Designing a minibinder for an ABM domain-containing protein

The target is an ABM domain-containing protein from Phyllobacteriaceae.

Target sequence: MQAAVQNDDLGPVVFINIFTVKPGRLDDFIAIQKANLDGSAGVVKGWRGSRLHRATDGRTAIIMSAFDTIGDHKRVHETSRFAEHVQKVRPLIESAGPGYYQVVHEVGQI

Starting binder sequence: SNRIMTIMEYFFFYFEEQIAYLRRNVANAPASTRGKLAEIERLYRAARANADDDALASRLIDAIFERMQDLYRELEA

Computed backbone of the complex, before any changes:
């Protein structure tokens, strides 16, 4: 059911966004994303943690953020702060791949 | 969805989600506040209709972000 699958109460979830960034702009993108994540840490309800990854080829970044529910993640987007952040990074982005995931198995420390 | 999308598709996806949220949250607000959402919706429709014109679509997207920031600030006040 689409309503149940998109239920804001569904959780826990990991939001993953895979960005391809314009040539030569990955460091700028990473700096902006790092500042945004640092500013959000510990103040966002339902946030469990984030990890920002740089691809070794210099073109891709992955942000993974764990939340108690989909709704908790959506509320991050429903702010003037986030709208401002997105407008700041949009000239750096070529493509994005956002999605919600659930952990189904975990082995080791990463 | 869990797919790679162009930057244009990404922003359209983001705007549709925010417009849906704003519709629910300004339904009982004053007419001036609801008018701000109506303008955002108008700009979004124009951006979609002109997606093939990069310069125009980019200007419309900028206008949407500016108006969304203003409306969110109003709701947060």

Every structure and change in binding described here comes from a computer model's assessment of each variant, and none has been measured.

1. What happens when the starting binder takes p.Glu17Asn, p.Asp62Tyr and p.Tyr72Ser? Glu17 in helix 1 grazes target Lys74. In helix 3, Asp62 forms a salt bridge with target Arg90, and Tyr72 lies against target Glu78, Thr79 and Ser80.

Prediction: The calculation strongly disfavors the set, so the starting design stays. The model cannot place this binder reliably, leaving no contacts to explain the loss.

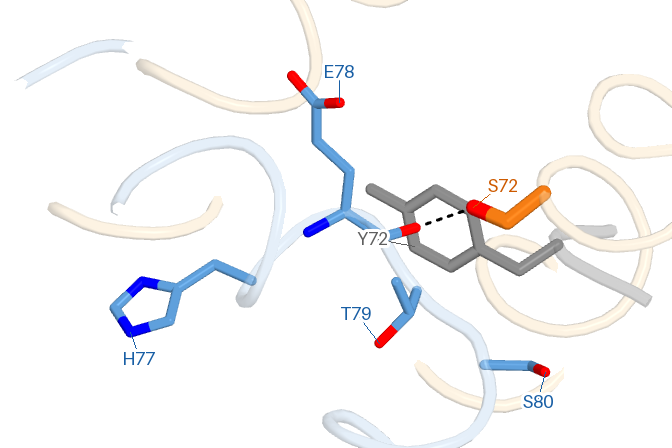
Binder p.Tyr72Ser near target Glu78, Thr79 and Ser80, with the old side chain gray, the new one orange and target residues blue. Here and below, any dashes link polar atoms that lie close in one sampled model; the text follows the consensus of the predictions, so the two can differ.

2. What does p.Gln69Ile do in helix 3? The glutamine touches target Ala83 and Glu84 and hydrogen-bonds to target Gln87.

Prediction: It is predicted to boost binding greatly, giving the best design so far. Ile69 keeps both packing contacts without the hydrogen bond. Binder Tyr14 now reaches target Val86, and binder Arg73 forms a salt bridge with target Glu84. This patch of target helix probably suits a hydrocarbon surface better than a polar amide.

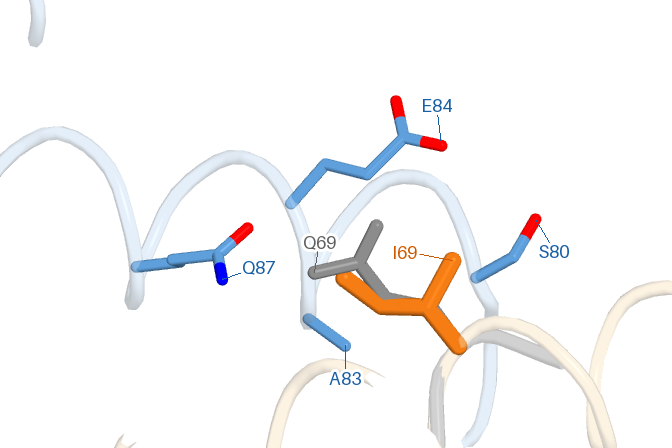
Binder p.Gln69Ile near target Ala83, Glu84 and Gln87.

3. How do p.Ile7Tyr and p.Glu66Ser fare? Ile7 in helix 1 rests on target Ile93 and shares a backbone hydrogen bond with target Glu94. Glu66 in helix 3 skims target Gln87.

Prediction: Modelled binding is about unchanged, and neither replacement is kept. Tyr7 trades target Ile93 for packing and a hydrogen bond with target Arg90, perhaps an even exchange. The backbone bond survives, and Ser66 remains peripheral.

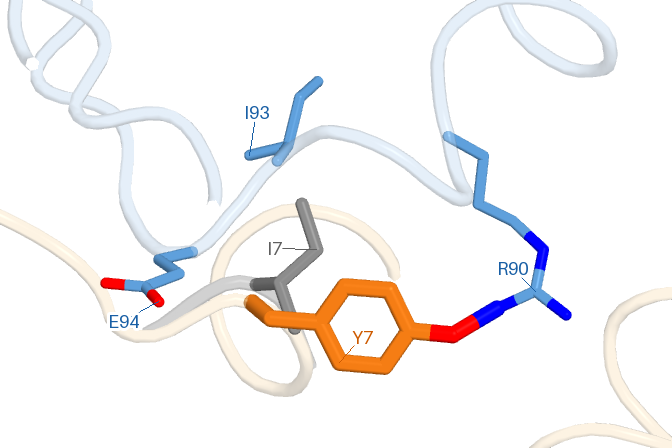
Binder p.Ile7Tyr near target Arg90, Ile93 and Glu94.

4. What follows from p.Tyr10Phe, p.Gln18Leu and p.Arg73Ser? In helix 1, Tyr10 hydrogen-bonds to target Asn17 and touches target Phe19, Ala96 and Pro98, while Gln18 brushes target His77 and Glu78. Arg73 in helix 3 pairs with target Glu84.

Prediction: The set is predicted to destabilize the complex severely and is dropped. Phe10 retains only target Ala96 and Pro98, Leu18 meets target His77, and Ser73 loses the salt bridge. The missing hydroxyl and the missing charge are both plausible costs.

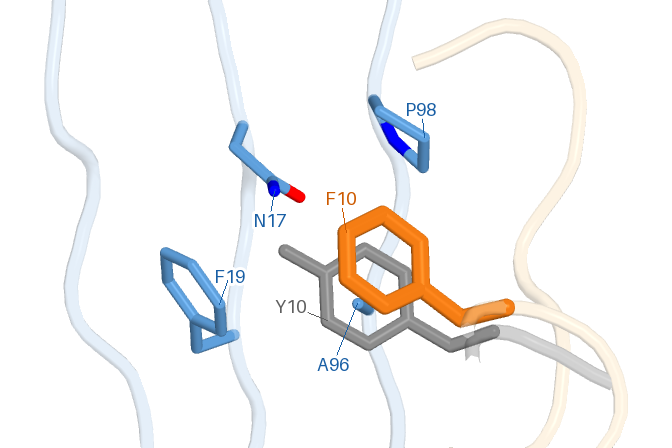
Binder p.Tyr10Phe near target Asn17, Phe19, Ala96 and Pro98.

5. What about p.Tyr10Arg, p.Tyr14His and p.Glu66Pro? Tyr10 sits on the target's strands, its helix 1 neighbor Tyr14 touches target Phe82 and Val86, and Glu66 skims target Gln87.

Prediction: This variant is predicted to bind far worse and is set aside. Arg10 loses target Asn17 and Phe19, and His14 has no lasting partner. Stripping these contacts may be responsible, although Pro66 could also strain helix 3, since proline cannot donate a backbone hydrogen bond.

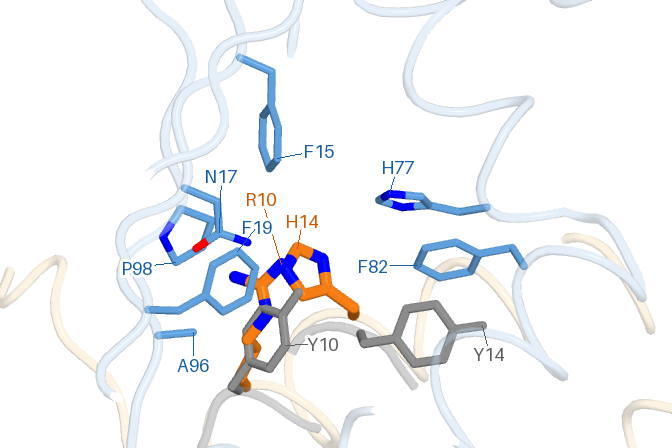
Binder p.Tyr10Arg and p.Tyr14His near target Asn17, Phe19, Phe82, Ala96 and Pro98.

6. How does the complex respond to p.Met5Phe and p.Asp62Ile? Met5, in the binder's opening loop, touches target Pro98 and bonds backbone to backbone with target Ala96. Asp62 pairs with target Arg90.

Prediction: The pair is predicted to diminish binding and is not kept. Phe5 preserves its contacts and adds target Met1. Ile62 touches target Arg90 without a salt bridge, and that arginine also loses a hydrogen bond from binder Ser58 and packing from binder Ile61. This wider loosening may matter, but neither replacement is isolated.

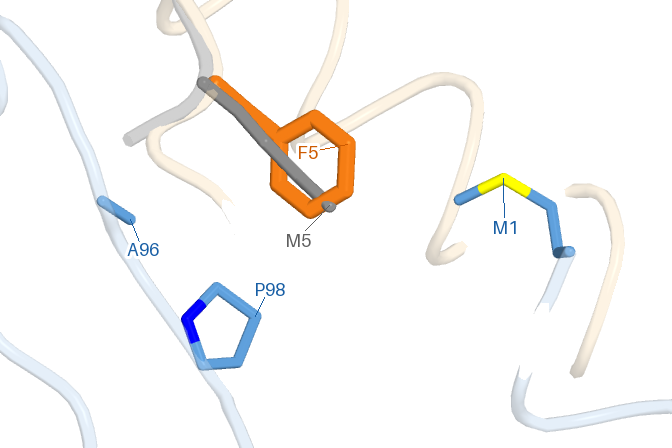
Binder p.Met5Phe near target Met1, Ala96 and Pro98.

7. What comes of p.Ser1Asn, p.Tyr21His and p.Asp62Glu? Ser1, at the binder's tip, has no regular partner. Tyr21 in helix 1 leans on target Glu78, and Asp62 pairs with target Arg90.

Prediction: The calculation is roughly indifferent, so the best design so far stands. His21 adds a hydrogen bond to target Glu78, Glu62 adds one to target Gln87 while keeping its bridge, and Asn1 grazes target Tyr101. The new polar bonds may gain little over bonds to water.

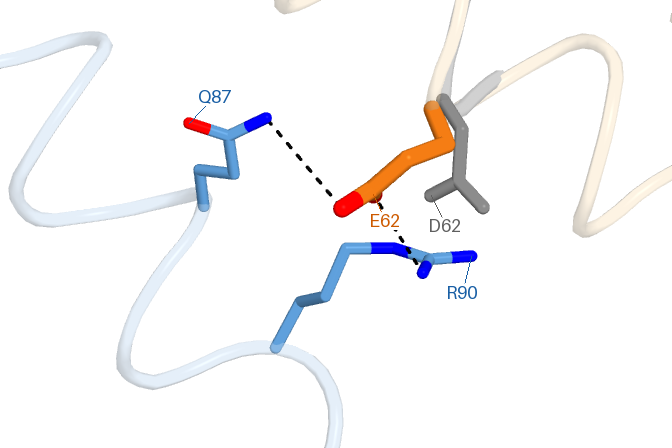
Binder p.Asp62Glu near target Gln87 and Arg90.

8. What is the effect of p.Thr6Lys, p.Ile7Leu and p.Phe65Trp? Loop residue Thr6 brushes target Glu94, whose backbone bonds to binder Ile7. Phe65 in helix 3 covers target Val86, Gln87 and Arg90.

Prediction: The trio is heavily disfavored by the calculation and is discarded. Lys6 makes no sustained contact, Leu7 loses the backbone bond, and Trp65 shifts from target Arg90 toward target Ala83. The lost bond or the bulkier ring could be to blame.

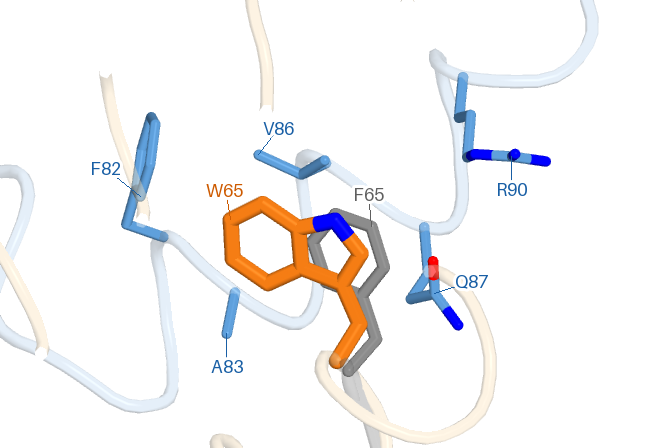
Binder p.Phe65Trp near target Ala83, Val86, Gln87 and Arg90.

9. How do p.Tyr21Phe and p.Phe65Lys perform? Tyr21 touches target Glu78, and Phe65 spans target Val86, Gln87 and Arg90.

Prediction: They are predicted to diminish binding sharply and are left behind. Phe21 keeps its contact, but Lys65 packs only against target Gln87 and brings a positive charge close to target Arg90. Repulsion and lost nonpolar packing are likely contributors.

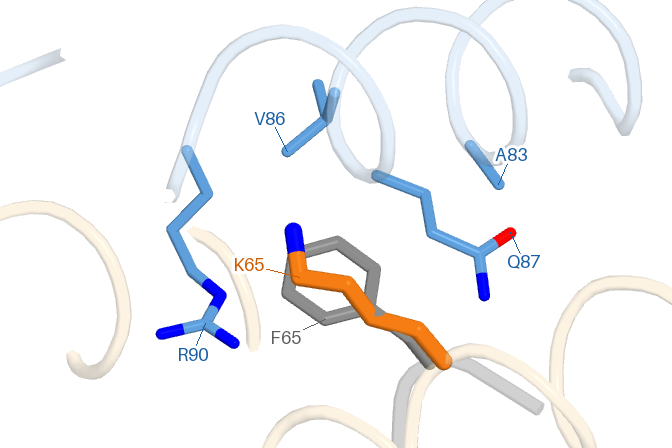
Binder p.Phe65Lys near target Val86, Gln87 and Arg90.

10. What happens with p.Tyr21His, p.Asn25Arg and p.Ser58Asp? Tyr21 touches target Glu78, while Asn25, further along helix 1, has no consistent partner. Ser58 in helix 3 hydrogen-bonds to target Arg90 through backbone and side chain.

Prediction: The set is predicted to stabilize the complex, and all three enter the best design so far. His21 still touches target Glu78, which binder Arg25 just reaches. Asp58 keeps the backbone bond and forms a salt bridge with target Arg90. Charge pairing plausibly helps, though the credit cannot be divided.

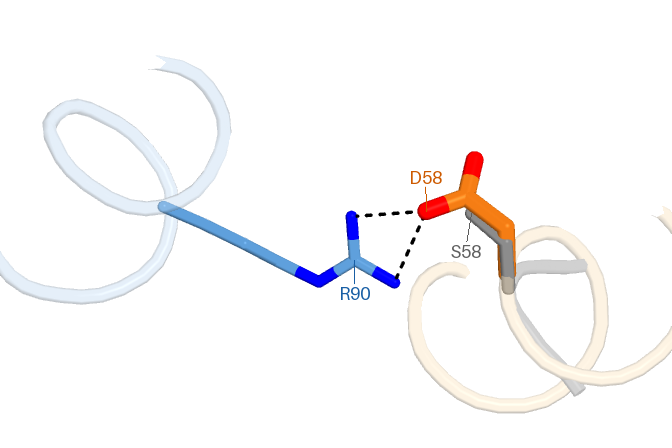
Binder p.Ser58Asp near target Arg90.

11. What do p.Asn2Pro, p.Phe13Arg and p.Tyr72Leu change? Loop residue Asn2 skims target Pro98 through Tyr100, Phe13 in helix 1 touches target Met1, and Tyr72 covers target Glu78 through Ser80.

Prediction: The variant is predicted to bind about equally well and is not adopted. Pro2 meets target Tyr101, Arg13 loses contact, and Leu72 holds only target Ser80. New packing between binder Gln18 and target Glu78 may partly compensate.

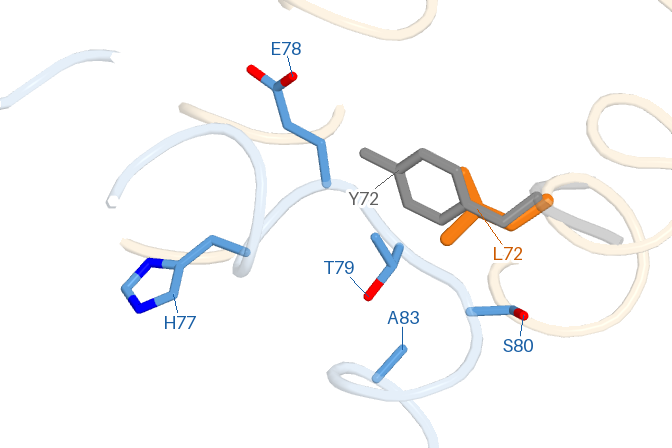
Binder p.Tyr72Leu near target Glu78, Thr79 and Ser80.

12. What results from p.Ile61Gln and p.Ile69Arg in helix 3? Ile61 rests against target Arg90, and Ile69 against target Ala83 and Glu84.

Prediction: Computed binding holds about level, and both isoleucines stay. Gln61 hydrogen-bonds to target Arg90, while Arg69 only grazes the target helix. Fresh contacts between binder Tyr14 and target His77 may offset the lost packing.

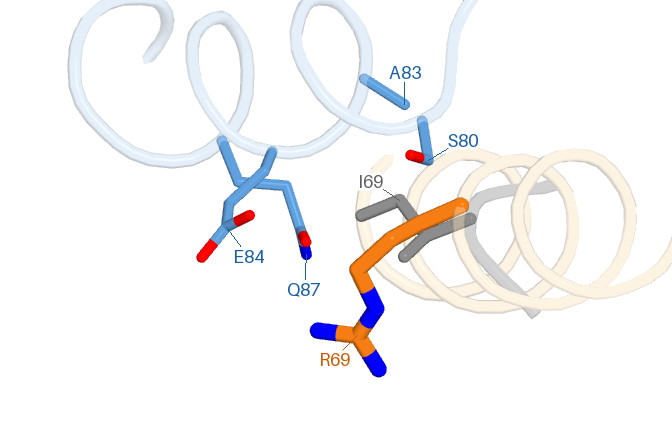
Binder p.Ile69Arg near target Ser80, Ala83, Glu84 and Gln87.

13. How do p.His21Arg and p.Ile69Asn fare? His21 touches target Glu78, and Ile69 touches target Ala83 and Glu84.

Prediction: This design is predicted to bind much worse and is dropped. Arg21 gains salt bridges with target Asp8 and Glu78 but approaches the positive target Lys74. Asn69 hydrogen-bonds to target Glu84 and leaves target Ala83. An amide again seems poorly suited to position 69, though repulsion at position 21 may contribute.

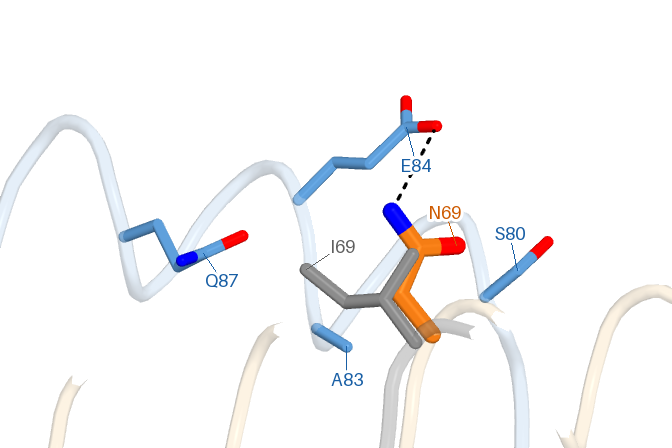
Binder p.Ile69Asn near target Ser80, Ala83 and Glu84.

14. What does p.Glu76Asn do alone? Near the end of helix 3, Glu76 hydrogen-bonds to the backbone and side chain of target Ser80.

Prediction: It is predicted to destabilize the complex, so glutamate stays. Asn76 bonds to the backbone of target Glu78 instead. The shorter, neutral side chain probably cannot reproduce the carboxylate's hold on the serine.

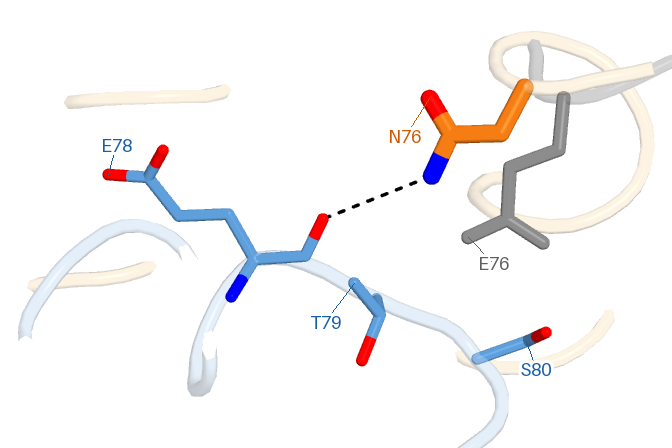
Binder p.Glu76Asn near target Glu78, Thr79 and Ser80.

15. How do p.Ser1Asn and p.Asp62Glu behave with binder Asp58 present? Ser1 lacks a stable contact, and Asp62 pairs with target Arg90.

Prediction: The calculation shows no clear preference, and neither is carried forward. Asn1 brushes target Tyr101, while Glu62 keeps the bridge and hydrogen-bonds to target Gln87. Either acid appears to fit.

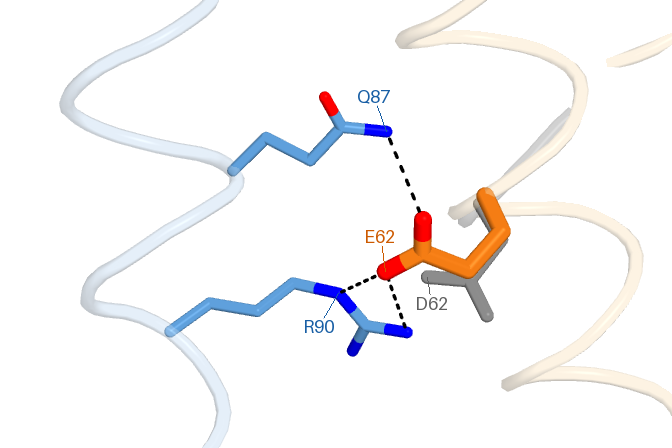
Binder p.Asp62Glu near target Gln87 and Arg90.

16. What follows from p.Phe11Leu and p.Phe65Leu? Phe11 in helix 1 and Phe65 in helix 3 both touch target Val86 and Arg90, and Phe65 also meets target Gln87.

Prediction: The pair is predicted to boost binding and joins the best design so far. Leu11 keeps target Arg90, and Leu65 keeps target Val86 and Gln87. Binder Ile7 gains packing against target Arg90 and Glu94, while binder Tyr10 loses target Phe19. Smaller nonpolar side chains may let the helices settle more comfortably, but neither leucine is tested alone.

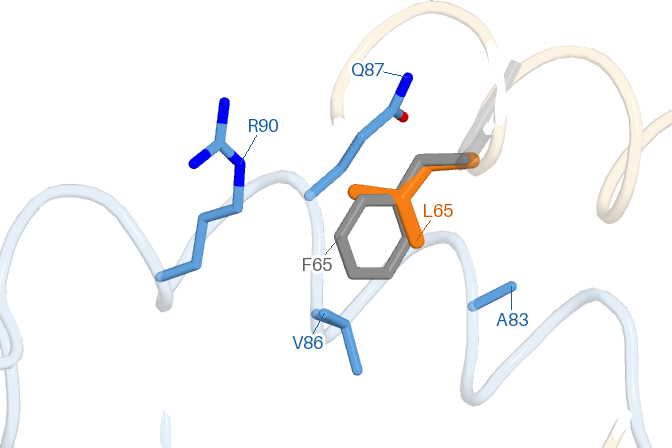
Binder p.Phe65Leu near target Val86, Gln87 and Arg90.

17. What is the effect of p.Asp62Leu? Asp62 forms a salt bridge with target Arg90, as does binder Asp58.

Prediction: Expected binding hardly moves, and aspartate is retained. Leu62 only skims target Gln87 and Arg90, and binder Asp58 loses its backbone bond to that arginine. The bridge from position 62 seems dispensable here, perhaps because Asp58 still supplies one.

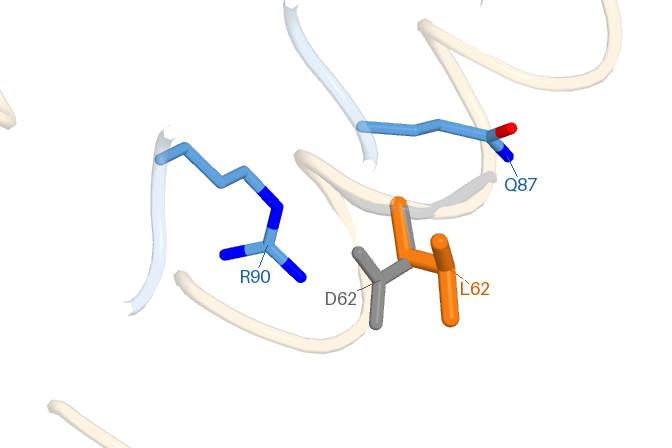
Binder p.Asp62Leu near target Gln87 and Arg90.

The overall best design comes from trial 16 and is predicted to bind far better than the start, with a confidently modelled interface. It carries p.Phe11Leu, p.Tyr21His, p.Asn25Arg, p.Ser58Asp, p.Phe65Leu and p.Gln69Ile.

Final binder sequence: SNRIMTIMEYLFFYFEEQIAHLRRRVANAPASTRGKLAEIERLYRAARANADDDALADRLIDAILERMIDLYRELEA

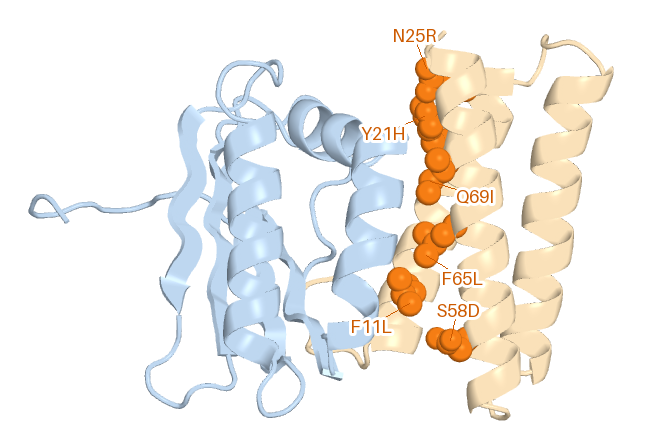
The whole final complex, with the target pale blue, the binder pale orange and side chains that differ from the start as orange spheres.

Along the target helix bearing Ala83, Val86 and Arg90, the predictions favor medium-sized nonpolar binder side chains: most clearly Ile69, and also Leu11 and Leu65 as a pair. They favor an acid beside target Arg90, with Asp58 part of an improved set and position 62 tolerant once it is there. Binder Glu76 is preferred to asparagine for holding target Ser80.

The favored designs also keep backbone bonds from binder Met5 and Ile7 to target Ala96 and Glu94, the hydroxyl of binder Tyr10 on target Asn17, the ring of binder Tyr14 on target Phe82, and binder Arg73 paired with target Glu84. Support for these comes from combined replacements, so their individual worth is uncertain. The predictions argue against an amide at position 69 and, less certainly, against tryptophan or lysine at position 65 and proline within helix 3. Extra hydrogen bonds and salt bridges do not by themselves assure better predicted binding.